The target is the allosteric (dimerisation) domain-containing protein of 2-isopropylmalate synthase LeuA, from Sphingomonas.

Its sequence is: MRIDIRSPVRRDAWPVARIELEHPDRGRVTDIGKAPGAFDAAFVAASHILGVSPRLLSYNVRSGAPKEGEALPITIDVELEIDGATYTGSSSGADLVECSLEAWLDGIAKSGAGA

Our starting nanobody, numbered sequentially along the chain, is: EVQLVESGGGLVQPGGSLTLSCAASGFTFIGLDMAWYRQAPGKKRELVAGVNFLGDTDYMDSVKGRFTISRDNAKNSVYLQMNSLRAEDTAVYYCAAADVFSTSPDYDYWGQGTLVTVSS

The predicted pose of the binder on its target:
């Protein structure tokens, strides 16, 4: 999985995300999303690749205890609505962007959408 | 809700240096775009420097090479190092923030401001 987000510091243009995912049927697929919010742009790109239209209902970041000289561990929890049903996803790690997309993908996998 | 508290303002001589700090709370700091704005008497508030959640920076032209914005995610803080200060840098400096889901072209959260006076 590769994630490249451009989010203008001056906020004078929309963020753009380029996402590369391993698709079970199509191999490595790259797509682009554009939206007013940086993470919305990323989720748009991933939705294009997977052919899904989830709605983000909630997004929560939890920080773990920092250890000296180590990256701050975080856990991301998301709640997605797909076709009227709600699914939860979660991921832990050190990178906010990767963990957020992984948690979102976990929720998609639980729904069976994109298969 | 994000809360921002600035500090480090004061009186300084021309050519001097000063470090501004902004402490953030209420949202996970690593998911914030941060900026410093300033407003001089009788002038519009203007962007001085920004650092997004990815670490990319930008500066207004008149402060490039003199000011440095930085962030410390472990301390939930953003800093503005101001060197070679000039009289025209006199202003109230504001810390501003937006999270990664913000859809506004403006920053959503603002601190109270800290006064910087550059005078002989």
């Amino acid at each position: 999985m590769r994630i490249d987000i451009r989010s203008p510091v001056r906020r004078d243009a929309w963020p753009v995300a380029r996402i590369e995912l391993e698709h079970p049927d199509r191999g490595r697929v790259t797509d682009i999303g554009k939206a007013p919010g940086a993470f919305d742009a990323a989720f748009v790109a991933a939705s294009h690749i997977l052919g899904v239209s989830p709605r983000l209902l909630s997004y929560n970041v939890r920080s773990g205890a920092p250890k000296e000289g180590e990256a701050l561990p975080i856990t991301i929890d998301v709640e997605l609505e797909i076709d009227g049903a709600t699914y939860t996803g979660s991921s832990s790690g050190a990178d906010l962007v990767e963990c957020s997309l992984e948690a979102w993908l976990d929720g998609i996998a639980k729904s069976g959408a994109g298969a | 809700e994000v809360q921002l508290v600035e500090s480090g303002g004061g009186l300084v001589q021309p050519g001097g240096s000063l470090t501004l700090s902004c402490a953030a709370s209420g949202f996970t700091f690593i998911g914030l775009d941060m900026a410093w704005y300033r407003q001089a008497p009788g002038k519009k508030r203007e962007l001085v420097a920004g650092v997004n959640f990815l670490g990319d920076t930008d500066y207004m032209d008149s402060v490039k090479g003199r000011f440095t914005i930085s962030r410390d995610n472990a301390k939930n803080s953003v800093y503005l190092q101001m060197n070679s200060l000039r009289a025209e840098d006199t202003a109230v400096y504001y810390c501003a923030a937006a999270d990664v889901f913000s859809t506004s072209p403006d920053y959503d959260y603002w601190g109270q401001g800290t006064l910087v006076t550059v005078s002989s």

Every structure and every change in binding here is a model's prediction, not an experimental observation.

We begin with Leu54Asn, in the binder's CDR2, and this candidate ranks far lower than the starting design. Leu54 rests against Ile5 on a strand of the target, one hydrophobic side chain on another. Asparagine is similar in size but polar, and with it the model cannot place the binder reliably. Presumably an amide is a poor trade for hydrocarbon here. The starting design remains our best so far, the incumbent.

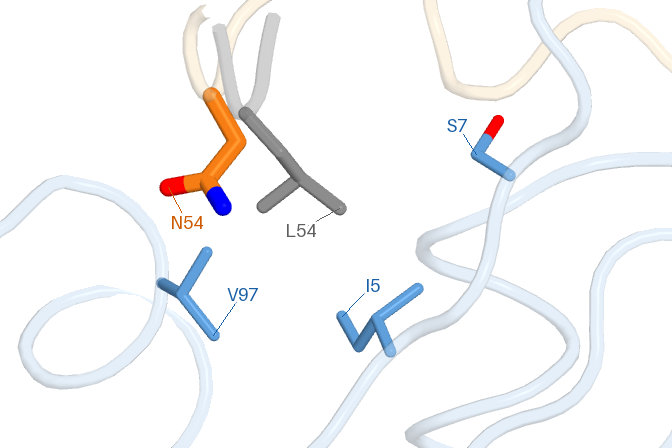
Leu54Asn is laid onto the earlier pose near target Ile5, Ser7 and Val97, with the old side chain in gray, the new one in orange and target residues in blue. In every panel, a dashed line is a polar contact in that particular model; the text follows the consensus of the predictions, so the two can differ.

In CDR3, Val100Ser reduces predicted binding. The valine leans on target Phe39, while its backbone hydrogen-bonds to the backbone of Ala38 and Phe39, both in a helix. Serine could in principle make the same backbone bonds, yet no dependable pose emerges. That points to the loss of the nonpolar side chain as the likely cost.

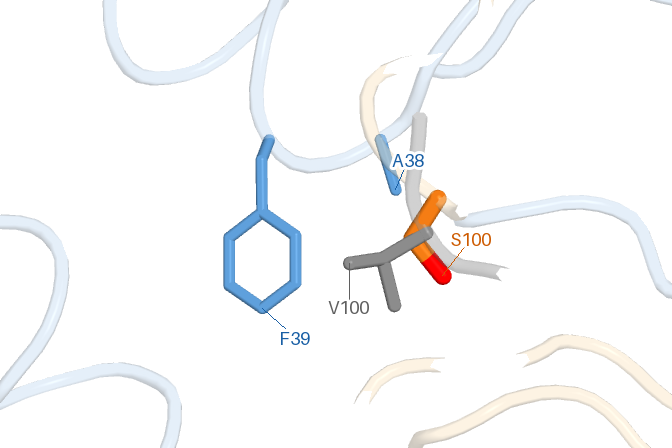
Val100Ser is shown beside target Ala38 and Phe39.

One residue along, Phe101Met leaves predicted binding essentially unchanged. The phenylalanine ring touches target Phe39, Phe43, Leu56 and Tyr59, of which methionine keeps only Phe39 and Tyr59. Hydrogen bonds from binder Val100 to target Phe39 and from binder Ser102 to target Arg11 also go, while binder Phe53 picks up target Leu96. So the ring's broad contact seems to be worth less than it looks. With no gain to keep, we stay with the incumbent.

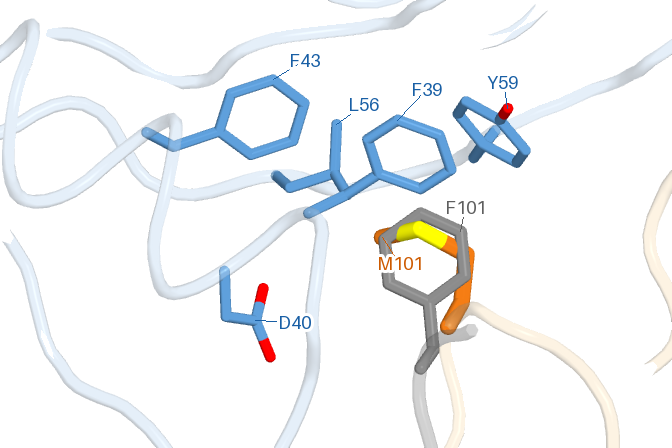
Phe101Met appears among target Phe39, Asp40, Phe43, Leu56 and Tyr59.

Back in CDR2, Asn52Glu is far less likely to bind, by the model. Asn52 hydrogen-bonds to the backbone of target Ser7 and lies against Val9 in the same loop. Glutamate is longer, charged and unable to donate a hydrogen bond. We have no trustworthy structure for it, but a short, neutral amide plausibly fits this close approach much better.

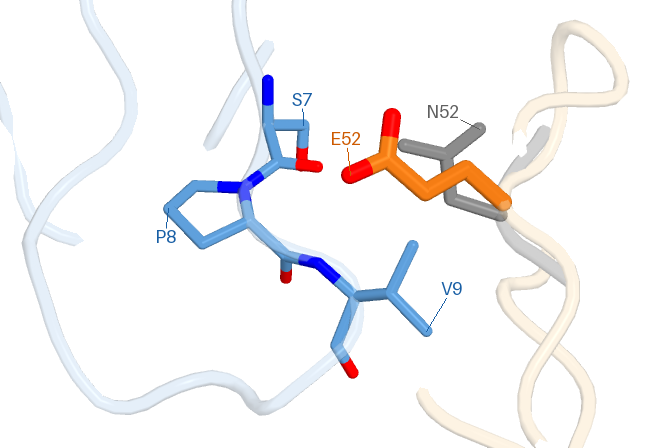
Asn52Glu is overlaid on the earlier pose by target Ser7, Pro8 and Val9.

Asp58Glu, also in CDR2, ranks far lower. The aspartate forms a salt bridge with target Arg10 and nestles against both Val9 and Arg10. The mutation keeps the charge and adds just one methylene, but the binder's placement becomes uncertain. We can infer that reach matters as well as charge: a salt bridge within a snug contact may have no room for a longer arm.

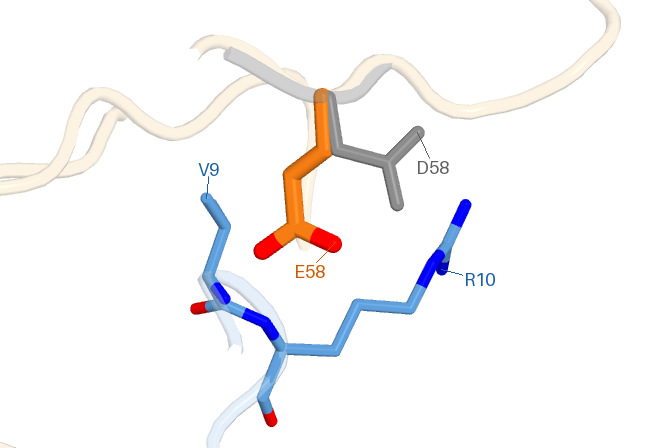
Asp58Glu is superimposed on the earlier pose with target Val9 and Arg10.

With Val100Leu in CDR3, predicted binding is about the same. Leucine still meets target Phe39 and extends to target Tyr59, and binder Phe101 gains contact with target Asp40. In exchange, the backbone hydrogen bonds to target Ala38 and Phe39 disappear. Taken with the serine result, this suggests that position 100 wants a hydrophobic side chain but allows some freedom of shape. The incumbent keeps its valine.

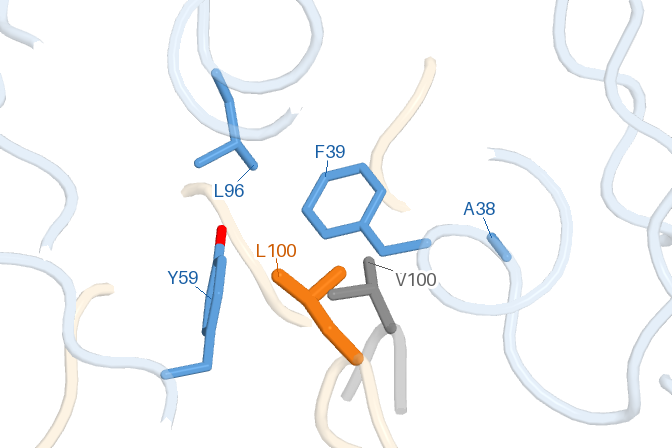
Val100Leu is drawn with target Ala38, Phe39, Tyr59 and Leu96.

Further along CDR3, Ser104Asp sharply reduces predicted binding. Ser104 hydrogen-bonds to target Arg11 through its backbone, which aspartate also has, so the contact alone does not explain the result. The new side chain might alter the loop's shape, though the pose is too uncertain to tell. An arginine nearby is no guarantee that an acid will help.

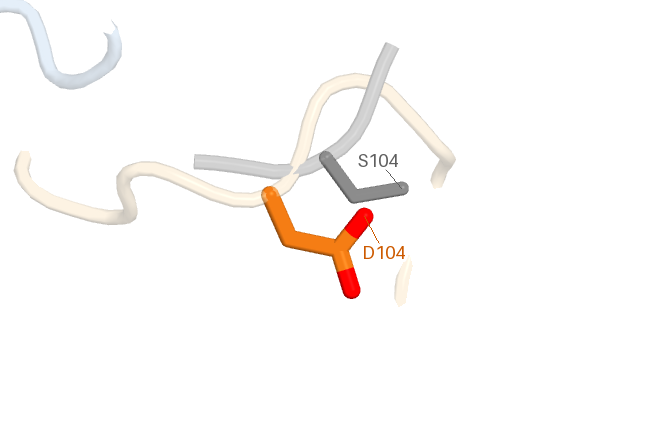
Ser104Asp is laid onto the earlier pose, with no target residue close enough to be drawn.

We return to CDR2 for Leu54His, which ranks far below the incumbent. A polar ring replaces the leucine that covers target Ile5, and the model settles on no convincing complex. Histidine and asparagine differ in size and shape but fare alike, which supports the idea that this spot prefers an aliphatic partner.

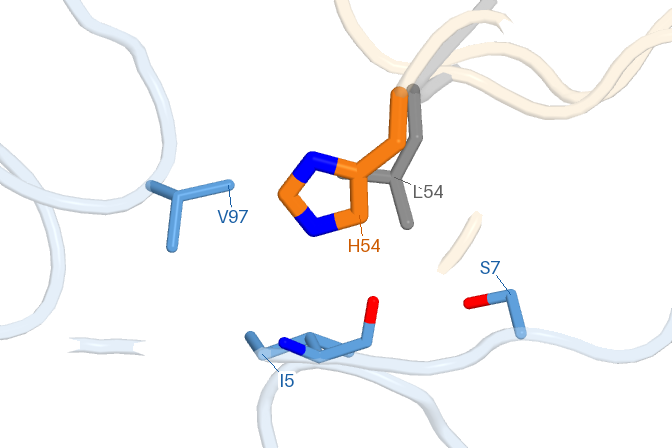
Leu54His is seen with target Ile5, Ser7 and Val97.

Next door, Phe53Ile makes the binder much less likely to bind, by the model. Phe53 spans Ile5 on the target's strand and Ala38 and Phe39 on its helix. Isoleucine is also hydrophobic, but it is shorter and branches near the backbone, and it yields no reliable pose. Bridging those two elements probably takes the length and flat face of the ring.

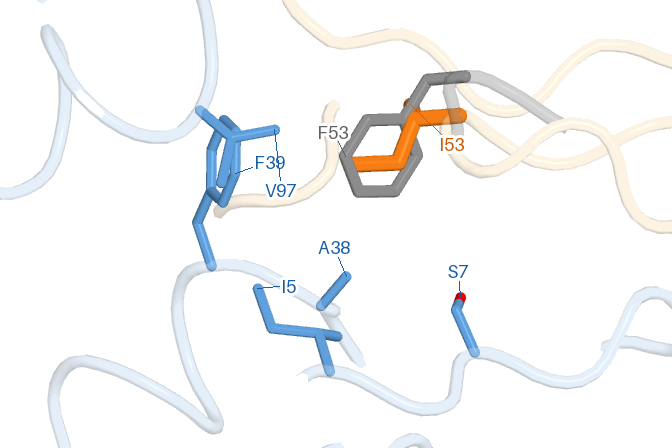
Phe53Ile is shown among target Ile5, Ser7, Ala38, Phe39 and Val97.

Now to CDR1, where Gly31Ala ranks higher. Glycine only grazes target Leu96, and alanine does the same. The other change is that binder Lys64 comes near target Arg10, a pairing of like charges that should hardly help. The contacts therefore do not account for the gain. One possibility is that alanine steadies the loop, since it allows fewer backbone conformations than glycine. This candidate becomes the incumbent, and we carry Ala31 forward.

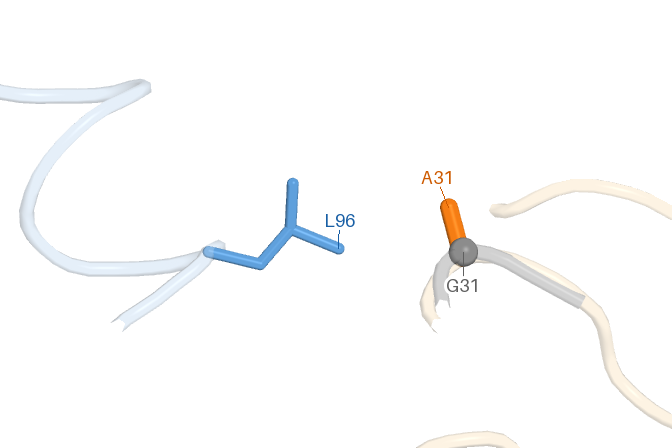
Gly31Ala is pictured beside target Leu96.

On that background, Ser102Glu in CDR3 greatly reduces predicted binding. The serine hydrogen-bonds to target Arg11. You might expect glutamate to turn that into a salt bridge, but the model no longer finds a clear way to dock the binder. Arg11 already pairs with binder Asp33, and a long additional acid may crowd that arrangement.

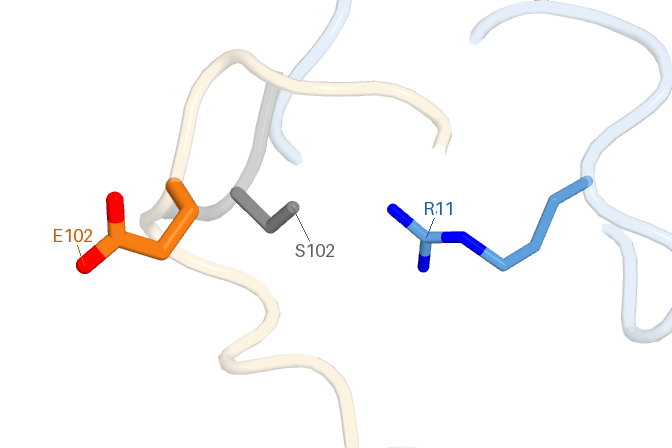
Ser102Glu is overlaid on the earlier pose next to target Arg11.

Phe101Trp enlarges the neighbouring CDR3 ring and ranks lower than the incumbent. Tryptophan retains the contacts with target Phe39, Phe43, Leu56 and Tyr59, and adds Asp40. Over in CDR1, binder Thr28 gains a hydrogen bond to the backbone of target Val61, and binder Ile30 comes to touch that valine too. None of this explains a decline, although the bulkier ring may sit less comfortably against the helix. A design can touch more of the target and still lose ground.

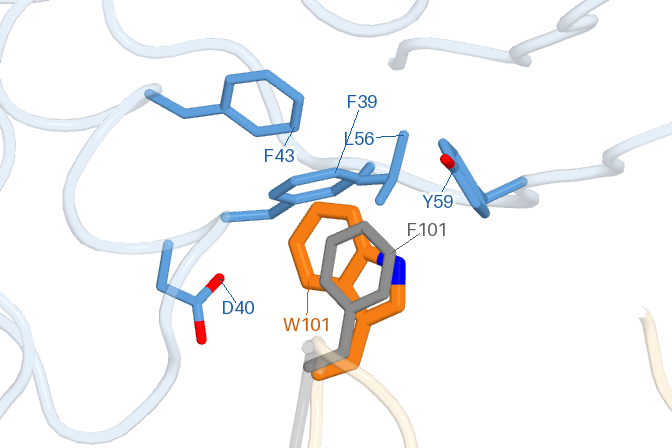
Phe101Trp is drawn among target Phe39, Asp40, Phe43, Leu56 and Tyr59.

The CDR1 candidate Thr28Met is, by the model, far less likely to bind. Thr28 sits against Val61 on a target strand. Methionine might seem a good partner for valine, but it leaves the complex poorly defined. Its long, flexible chain may be no substitute for threonine's compact branch and hydroxyl.

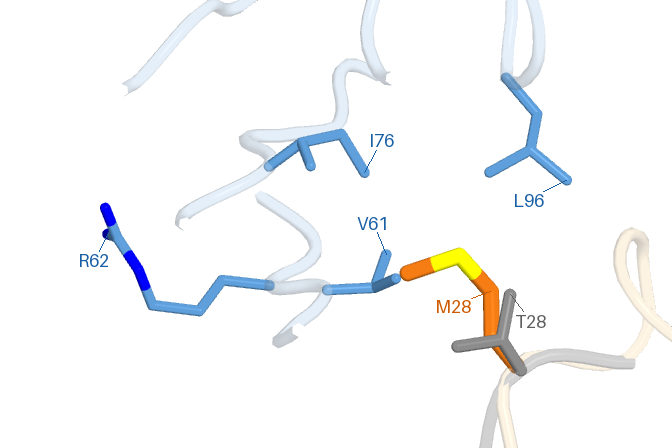
Thr28Met is superimposed on the earlier pose near target Val61, Arg62, Ile76 and Leu96.

Asp56Phe, in CDR2, ranks much lower. The aspartate only brushes target Val9, so there is little direct contact to lose, and phenylalanine gives no credible pose to inspect. The contacts leave this one unexplained. Aspartate often supports tight turns, so its role could be to shape CDR2.

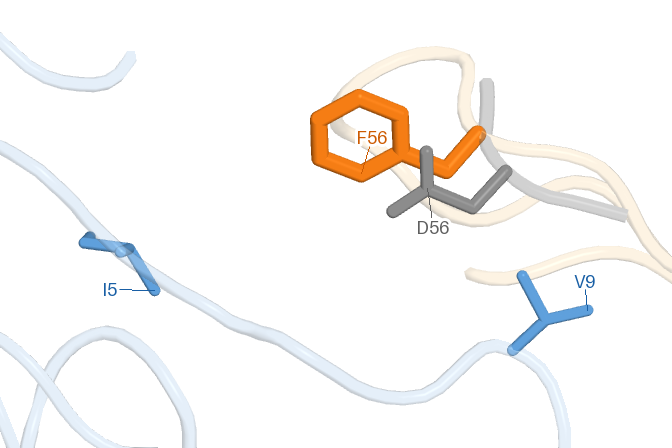
Asp56Phe appears with target Ile5 and Val9.

With Thr28Asp in CDR1, predicted binding is strongly reduced. Aspartate is close to threonine in size, but it offers a charge to target Val61 where threonine offers a partly nonpolar surface. The model cannot position this candidate with any certainty, which suggests that being short is not enough.

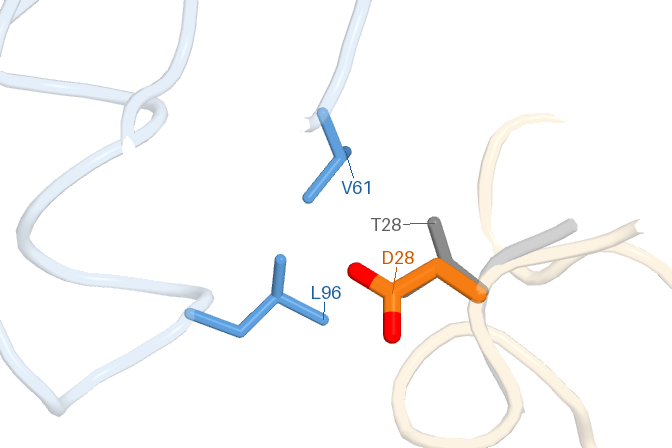
Thr28Asp is laid onto the earlier pose beside target Val61 and Leu96.

Thr28Gly removes that side chain altogether and ranks far lower. Glycine has no side chain to set against target Val61, tends to loosen a loop, and here gives no settled pose. A longer residue, a charged one and a minimal one have all fared badly, so threonine's particular combination of shape and polarity appears to matter.

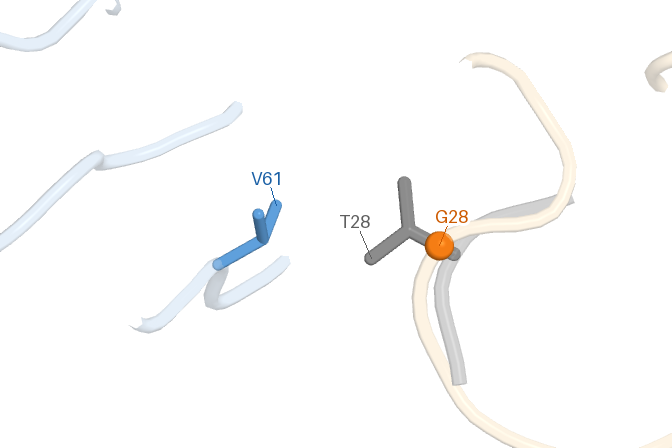
Thr28Gly is shown next to target Val61.

In CDR3, Phe101Asn greatly improves predicted binding. Asparagine gives up the ring's contacts with target Phe43 and Leu56, keeps target Phe39 and Tyr59, and adds Gly37. It also hydrogen-bonds to the backbone of target Ala38, Phe39 and Asp40, and to the Asp40 side chain. Elsewhere, binder Ala31 now meets target Val61, binder Ile30 leaves target Leu96, and binder Val100 loses its backbone bonds to Ala38 and Phe39.

Why might a small polar residue suit a place that looks so hydrophobic? The target passes from loop into helix here, and the first turn of a helix has backbone NH groups without partners in the helix itself. Asparagine appears to cap that turn, which the side chains of phenylalanine, methionine and tryptophan are poorly equipped to do. This candidate becomes the incumbent, carrying both Ala31 and Asn101.

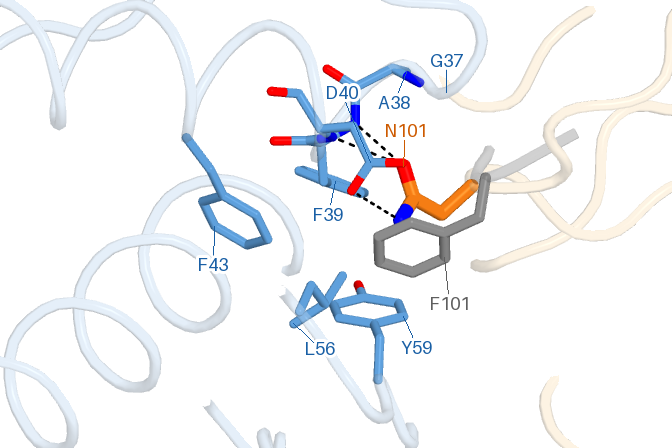
Phe101Asn is drawn with target Gly37, Ala38, Phe39, Asp40, Phe43, Leu56 and Tyr59.

Gly50Leu, at the start of CDR2, ranks far below this new incumbent. The glycine scarcely reaches target Val9, whereas leucine presses on both Val9 and Arg10, and binder Val100 recovers its backbone bond to target Ala38. But binder Leu47 and Asp58 lose their close fit against Arg10, and binder Leu54 comes away from target Ile5. The added bulk seems to wedge neighbouring contacts apart, and the glycine stays.

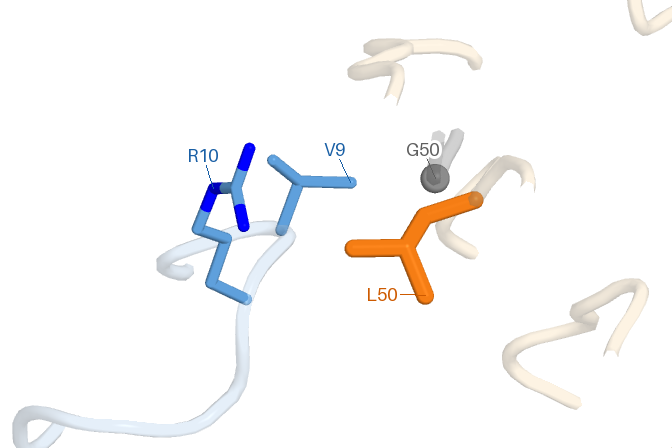
Gly50Leu is seen beside target Val9 and Arg10.

The best design overall therefore carries Gly31Ala and Phe101Asn. It ranks far higher than the starting nanobody, and the model is confident of its interface.

Its sequence is: EVQLVESGGGLVQPGGSLTLSCAASGFTFIALDMAWYRQAPGKKRELVAGVNFLGDTDYMDSVKGRFTISRDNAKNSVYLQMNSLRAEDTAVYYCAAADVNSTSPDYDYWGQGTLVTVSS

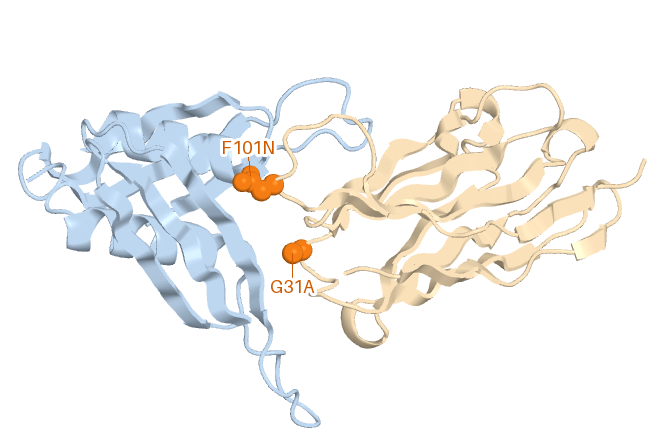
The whole final complex is shown with the target in pale blue, the binder in pale orange, and the side chains from Gly31Ala and Phe101Asn as orange spheres.

So what does this target want from a binder? At the start of its helix, from Ala38 to Asp40, the predictions favor a small hydrogen-bonding side chain, supplied by binder Asn101. Around that polar contact they favor hydrophobic ones: valine or leucine at binder position 100 against target Phe39, an aromatic ring at 53 between helix and strand, and leucine at 54 on target Ile5.

Along the target loop from Ser7 to Arg11, they favor short polar side chains. Binder Asn52 bonds to the loop's backbone, while binder Asp58 and Asp33 pair with Arg10 and Arg11 respectively, although Asp33 is untested by mutation. Serine is preferred to the acids tried at binder positions 102 and 104, even though the Ser102 hydrogen bond is absent from the final interface. In CDR1, the preference is for threonine at 28 and alanine at 31, both against target Val61.

The predictions argue against polar replacements at binder positions 54 and 100, glutamate at 52 or 58, and losing the ring at 53. They also disfavor extra bulk at 50, 56 and 101, even where the larger side chain makes new contacts with the target.